Interviewer: The target is a GTP-binding protein from Bifidobacterium, possibly just one domain of it: MFNVDDSELQNSELKKKLADSVAPAPAIFLNAQFESELTELDEADAREMLQDAGLEESGLDQLARVGFDILGLQTFLTAGEKEVRAWQIHKGWTAPQAAGVIHTDFEKGFIKAEVVSYDDFVDANGSMAKIKEEGKLRLEGKDYVMQDGDIVEFKFNVSKA

The starting design is a 63-residue minibinder: QDFYEYMERFADANNFTFTFTDGDDDDGLRSFSFRRRDDDTSDDALVQAIIFLYYAEKYLRRR

Backbone model:
Amino acid sequence: MFNVDDSELQNSELKKKLADSVAPAPAIFLNAQFESELTELDEADAREMLQDAGLEESGLDQLARVGFDILGLQTFLTAGEKEVRAWQIHKGWTAPQAAGVIHTDFEKGFIKAEVVSYDDFVDANGSMAKIKEEGKLRLEGKDYVMQDGDIVEFKFNVSKA
Amino acid sequence: QDFYEYMERFADANNFTFTFTDGDDDDGLRSFSFRRRDDDTSDDALVQAIIFLYYAEKYLRRR
Repeated sequence: MFNVDDSELQNSELKKKLADSVAPAPAIFLNAQFESELTELDEADAREMLQDAGLEESGLDQLARVGFDILGLQTFLTAGEKEVRAWQIHKGWTAPQAAGVIHTDFEKGFIKAEVVSYDDFVDANGSMAKIKEEGKLRLEGKDYVMQDGDIVEFKFNVSKA
Repeated sequence: QDFYEYMERFADANNFTFTFTDGDDDDGLRSFSFRRRDDDTSDDALVQAIIFLYYAEKYLRRR
């Protein structure tokens, strides 16, 4: 992983030379100071800040693309009244397997998952009413393969666990 | 270090408590959460926390 300033990040020829020097390991370009500032902003402001910096691809996007492909990991999210949590799972896991990361009883008692994709959630600015109105809240069964960034509420029968 | 510092800064700025679980199980799978500190935490902050958790979990955990 390389830590470069903003002007070096815009230089695609330099990025290619650095990537070649570390092959076969993938090269990741980051500006640690810039990334720190991004974490203090909402998504819209962070996206605008990245665009103003003229980056071909943000260090955050580069890291996500390369890191998950290497590790075979992805993320789903659960959101309750008081808590939001991100959970790691392996790429290719089904909805019951993902529920089992939360608690083993949830996998065994799995009934269904209520799922909205990350992109649809962001597009609706988190409005579940808009998501439901647009038909974007999906009911998925035990054969559903989880997608990265899924926001999920599992339904399960604890008496079968 | 920098990952957890970013998470704590976001939590403080938006009135959340940050917690995480270590990946000492068979697969090393982890989870990260923001929990409301009190009623002053807005619904918009919960939406922002979902967005931030997704990007932070993917982008910052390798530091």

Where does it sit?

Designer: The binder's second strand pairs with the target's strand around Val84 to Gln88. Its second helix lies alongside, reaching target residues such as Phe68, Tyr118 and Phe121. Every structure and binding outcome here is a prediction from a modeled interface, not a measurement. Each design is compared with the baseline, the best so far, and only improvements are carried forward.

Interviewer: What does T41I do?

Designer: Predicted binding is essentially unchanged. Binder Thr41, in a loop, has no stable target contact. Isoleucine lies against target Glu81, Lys82 and Glu83 and makes a backbone hydrogen bond to Glu81. But the binder shifts, and its Arg36 loses a bond to that same residue, so gains and losses may cancel.

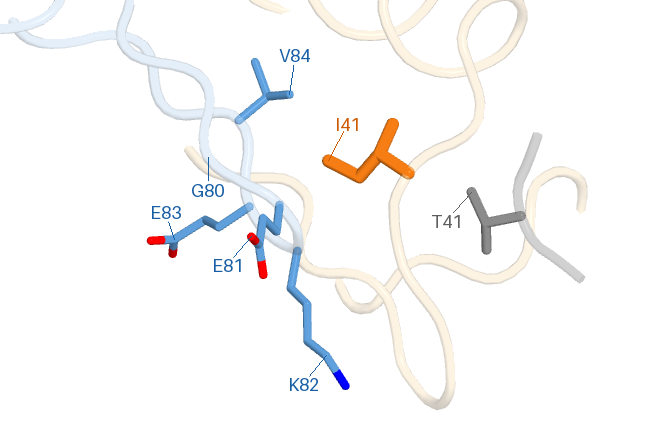
T41I near target Glu81, Lys82 and Glu83, with the old side chain gray, the new one orange and target residues blue. Throughout, dashed lines are the polar contacts of just the one model drawn; only those that persist from model to model count as bonds in the text.

Interviewer: And F52R together with R61D?

Designer: Computed binding stays about level. Binder Phe52, in the second helix, gives up its contact with target Thr39, while binder Arg61, in a loop, only grazes target Phe68 to begin with. Neither replacement finds a lasting partner, which suggests these contacts contribute little here.

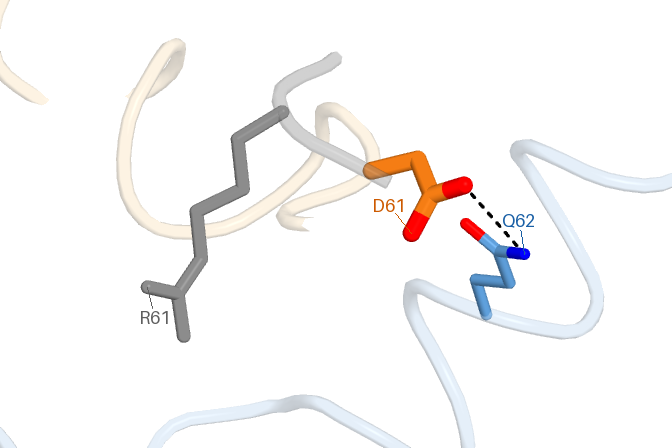
R61D with target Gln62.

Interviewer: What about S31P?

Designer: It is far less likely to bind, by the model. Binder Ser31, in the pairing strand, hydrogen-bonds to target Arg85 and rests against Trp87. With proline, no reliable pose emerges. Proline removes the hydroxyl and restricts the backbone, probably distorting the strand.

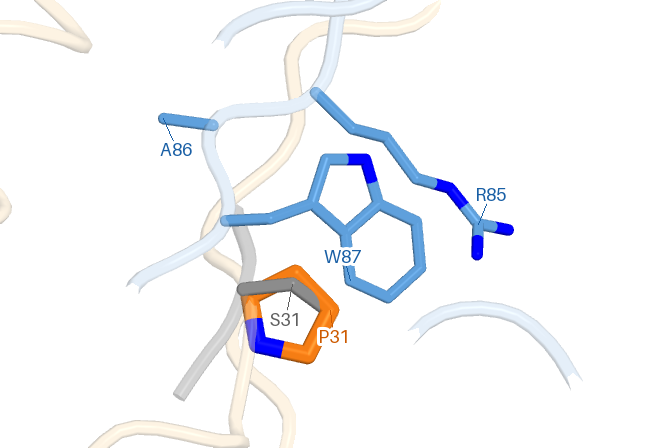
S31P with target Arg85, Ala86 and Trp87.

Interviewer: How does L53E fare?

Designer: It is predicted to bind more weakly. From the second helix, binder Leu53 covers target Val84, Arg85 and Ala86. Glutamate hydrogen-bonds to the backbone of Ala86 but loses the other two residues as the pose moves. A charge seems a poor exchange for nonpolar coverage.

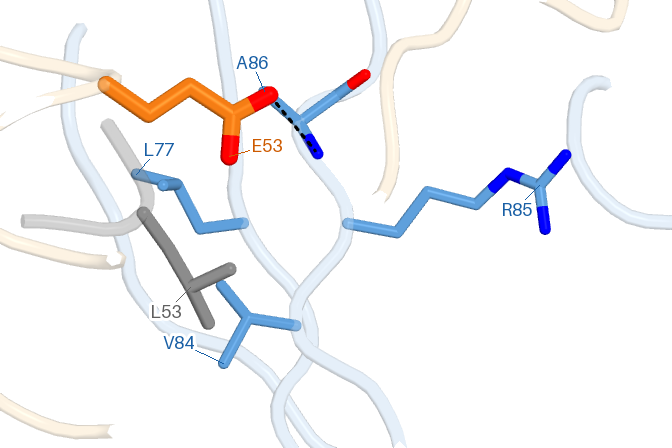
L53E with target Leu77, Val84, Arg85 and Ala86.

Interviewer: And L53D at the same position?

Designer: Computed binding goes down sharply, and the model cannot place the binder with confidence. Aspartate is shorter than glutamate and less favorable in a helix. It plausibly brings charge to the patch around target Val84 with even less carbon to cover it.

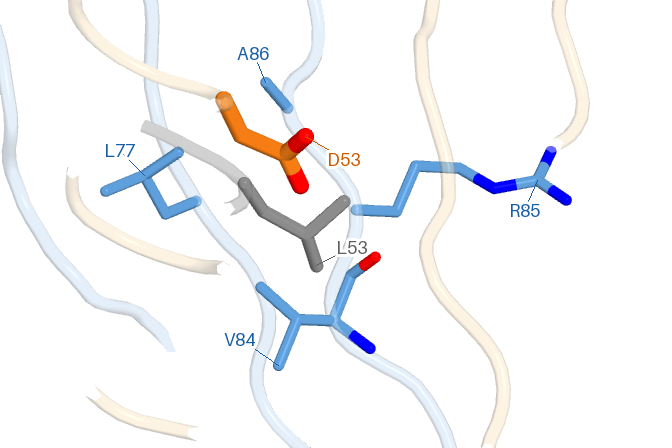
L53D with target Leu77, Val84, Arg85 and Ala86.

Interviewer: What happens with L29R?

Designer: Predicted binding is much weaker. Binder Leu29, in the loop before the pairing strand, nestles against target Gln88, Ile89, His90 and Trp93. The arginine design has no dependable pose, perhaps because a long, charged side chain cannot fit that partly nonpolar niche.

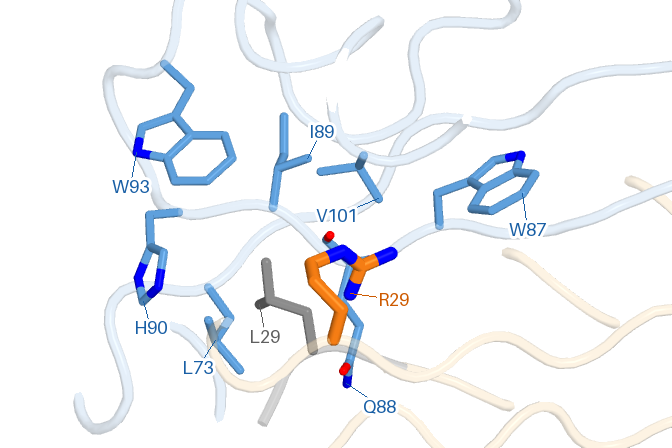
L29R overlaid on the earlier pose, with target Gln88, Ile89, His90 and Trp93.

Interviewer: What about L29F?

Designer: This too is far less likely to bind, by the model, and again the pose is unresolved. Phenylalanine is nonpolar like leucine, but larger and more rigid. Taken with arginine, it suggests that the niche by target Ile89 and Trp93 selects for size and shape.

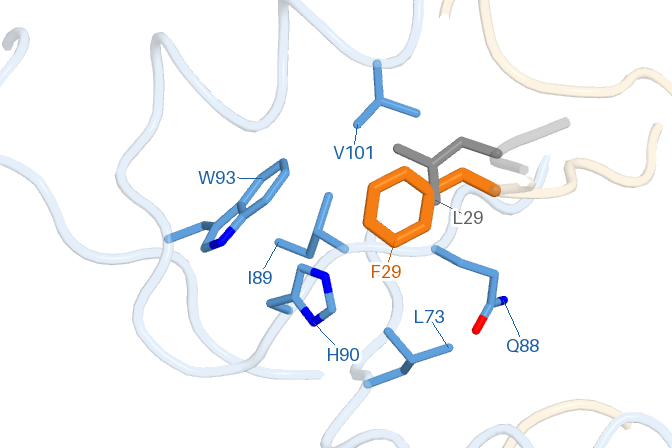
L29F with target Gln88, Ile89, His90 and Trp93.

Interviewer: What does F3M do?

Designer: The design is predicted to bind more tightly, and it becomes the baseline. Binder Phe3, in the first helix, has no consistent target contact, whereas flexible methionine reaches nonpolar target Ile28. The pose also shifts, giving binder Arg61 a salt bridge to target Asp148, so the benefit may be partly indirect.

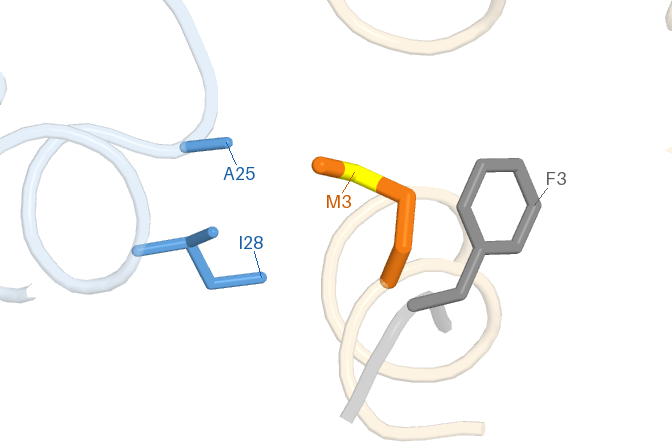
F3M with target Ala25 and Ile28.

Interviewer: And F52M?

Designer: Computed binding goes down. In this baseline, binder Phe52 has no persistent contact with the target, and neither does methionine. The binder moves and even gains contacts along its strand, so the contacts don't explain the decline.

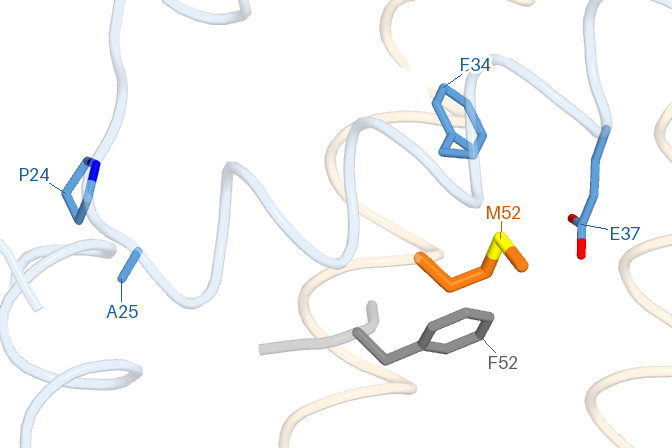
F52M with target Pro24, Ala25, Phe34 and Glu37.

Interviewer: How about D43P with E57M?

Designer: Predicted binding is stronger, and both mutations join the baseline. Both lie in the second helix, where position 43 stays clear of the target. Binder Glu57 touches target Thr75 and hydrogen-bonds to Gln88; methionine loses that bond but touches both residues and adds Ala86. As the pose adjusts, binder Leu46 and Ala49 meet target Val84. Extra nonpolar contact may help, as may proline near the helix's start, but neither mutation can be credited alone.

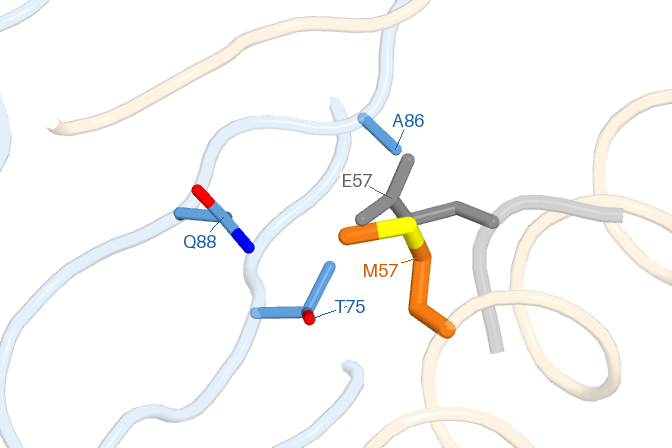
E57M with target Thr75, Ala86 and Gln88.

Interviewer: What comes of Y6Q?

Designer: It is predicted to bind more weakly. Binder Tyr6, in the first helix, now hydrogen-bonds to the backbone of target Leu30. Glutamine can form hydrogen bonds too, but holds no contact here, and the pose shifts. Tyrosine's reach may help locate this helix.

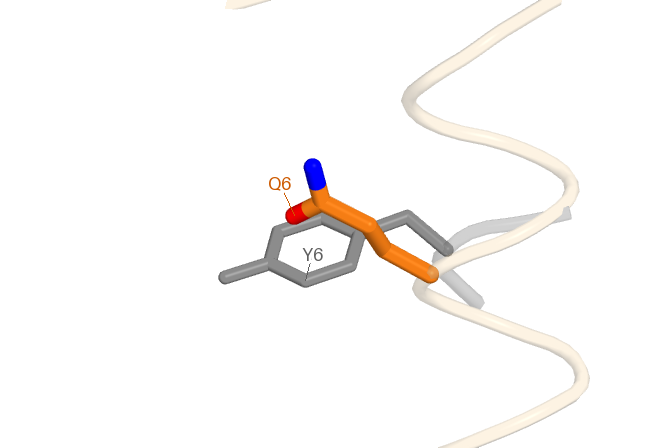
Y6Q, with no target residue close enough to be drawn.

Interviewer: And L53V?

Designer: Computed binding drops steeply. Binder Leu53 spans target Leu77, Val84, Arg85 and Ala86 in this baseline, while valine reaches only Ala86. Being nonpolar is apparently not enough. All three replacements fit the idea that this patch needs leucine's length as well as its hydrophobicity.

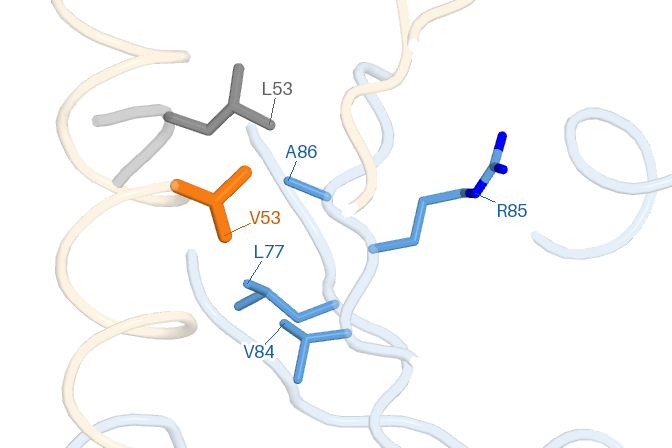
L53V with target Leu77, Val84, Arg85 and Ala86.

Interviewer: What does K58P do?

Designer: It is more likely to bind, by the model, and becomes the baseline. Binder Lys58, late in the second helix, forms a salt bridge with target Asp148. Proline gives that up and sits against target Arg65 and Phe68, while the shifted pose brings binder Tyr54 onto target Thr75 and Leu77. Proline often disrupts helices, but near the end of this one its compact ring may allow a closer fit.

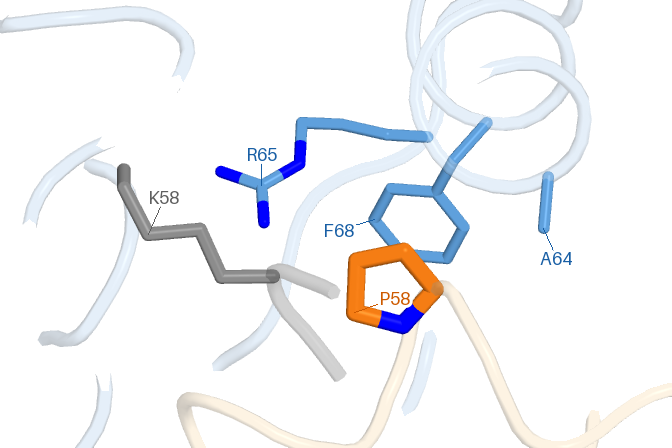
K58P with target Ala64, Arg65 and Phe68.

Interviewer: How does Y54H compare?

Designer: Predicted binding is about the same. Binder Tyr54, in the second helix, touches target Thr75, Leu77, Tyr118 and Gly149 and hydrogen-bonds to Asp148. Histidine keeps Leu77, Tyr118 and the hydrogen bond, so a smaller polar ring seems to do the essential work.

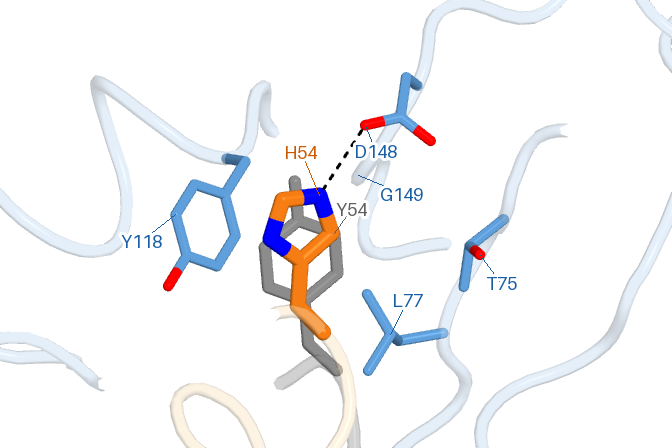
Y54H with target Thr75, Leu77, Tyr118, Asp148 and Gly149.

Interviewer: And F32L?

Designer: Predicted binding is weaker. Binder Phe32, in the pairing strand, makes a backbone hydrogen bond with target Ala86, and leucine retains it. The contacts offer no explanation, though the ring might support the binder's own fold.

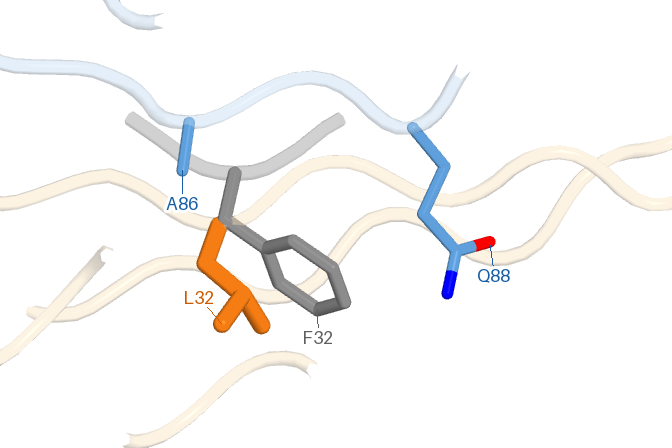
F32L with target Ala86 and Gln88.

Interviewer: What about G28R combined with Y54H?

Designer: Computed binding hardly moves. At binder loop position 28, glycine and arginine alike only brush target Gln88. Binder His54 again hydrogen-bonds to target Asp148 and touches Leu77 and Tyr118, this time also retaining Gly149.

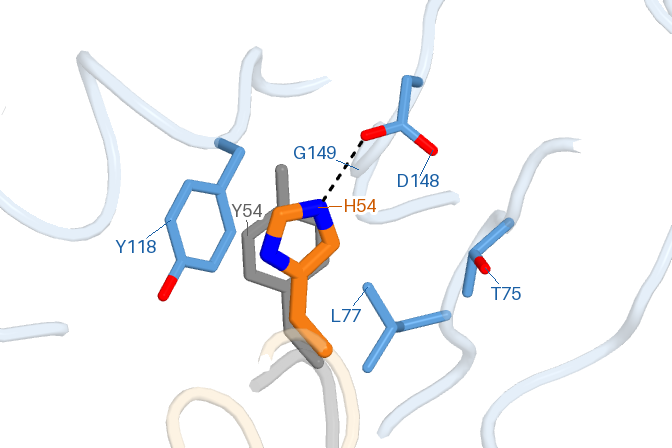
Y54H in the double mutant, with target Thr75, Leu77, Tyr118, Asp148 and Gly149.

Interviewer: And G28R alone?

Designer: It is about as likely to bind as the baseline, by the model. Arginine still makes only glancing contact with target Gln88. Unlike neighboring binder Leu29, this position seems to have room for a large, charged side chain.

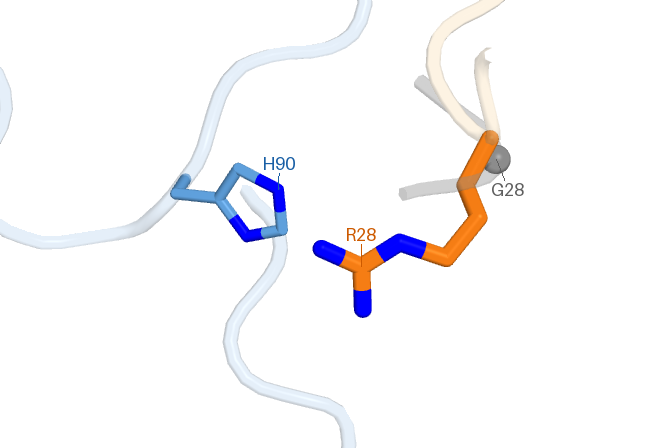
G28R with target His90.

Interviewer: What does I50A do?

Designer: There is no real change in predicted binding. Binder Ile50, in the second helix, touches target Val84 and Phe121. Alanine keeps only Phe121 as the pose adjusts. Bulk appears to matter less here than at binder position 53, one turn along.

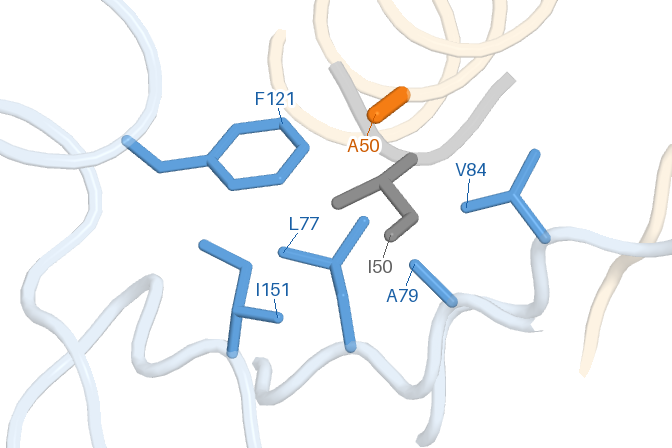
I50A with target Leu77, Ala79, Val84, Phe121 and Ile151.

Interviewer: And Y55H?

Designer: Computed binding goes down. Binder Tyr55, also in the second helix, lies against target Ala25, Pro26 and Phe29. Histidine trades those contacts for a hydrogen bond to target Tyr118. That nonpolar surface probably suits the larger ring, so a swap tolerated at position 54 is costly next door.

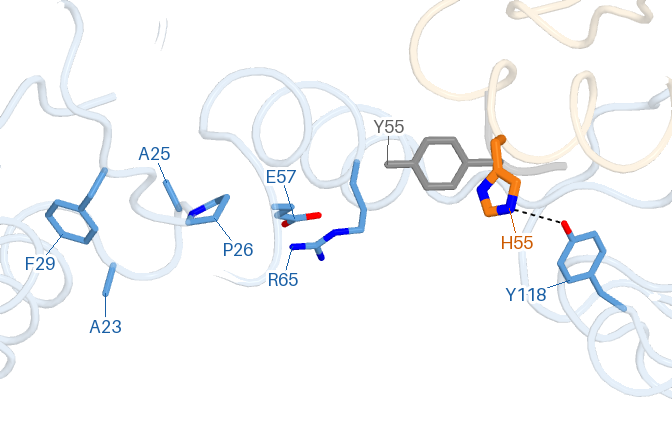
Y55H with target Ala25, Pro26, Phe29 and Tyr118.

Interviewer: Which design is best overall?

Designer: The one carrying F3M, D43P, E57M and K58P. It has a confidently modeled interface and is predicted to bind far more tightly than the start.

Its sequence is: QDMYEYMERFADANNFTFTFTDGDDDDGLRSFSFRRRDDDTSPDALVQAIIFLYYAMPYLRRR

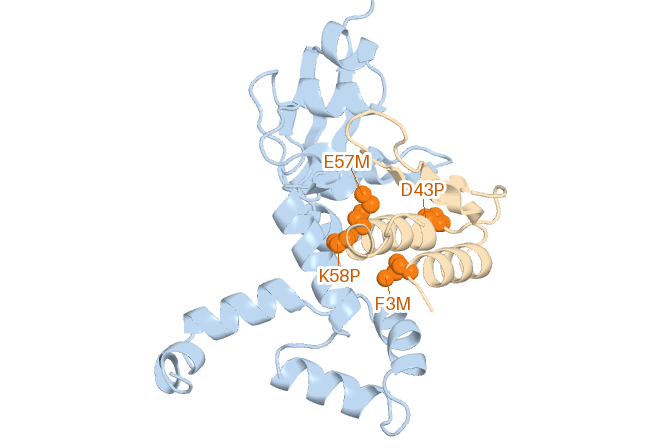
The final complex, with the target pale blue, the binder pale orange and side chains that differ from the start as orange spheres.

Interviewer: So what does this target want from a binder?

Designer: The predictions favor an intact strand, with binder residues 30 to 36 making backbone bonds to target Lys82, Val84, Ala86 and Gln88. They favor serine over proline at binder position 31, and phenylalanine over leucine at 32. Two binder leucines look especially hard to replace: Leu29 against target Ile89 and Trp93, and Leu53 across target Val84 to Ala86.

Along the second helix, they favor a ring at 54 that can hydrogen-bond to target Asp148, tyrosine at 55 against target Pro26 and Phe29, and proline at 58 against target Phe68. Methionine at 57 and proline at 43 are favored as a pair, and phenylalanine beats methionine at 52. In the first helix, Met3 and Tyr6 are preferred, ending up against target Phe29 and Gln33.

Binder positions 28, 41 and 50 tolerate the changes tried. The predictions argue against proline within the pairing strand, larger side chains at 29, acidic or shorter ones at 53, and giving up broad nonpolar contact at 53 or 55 for a hydrogen bond.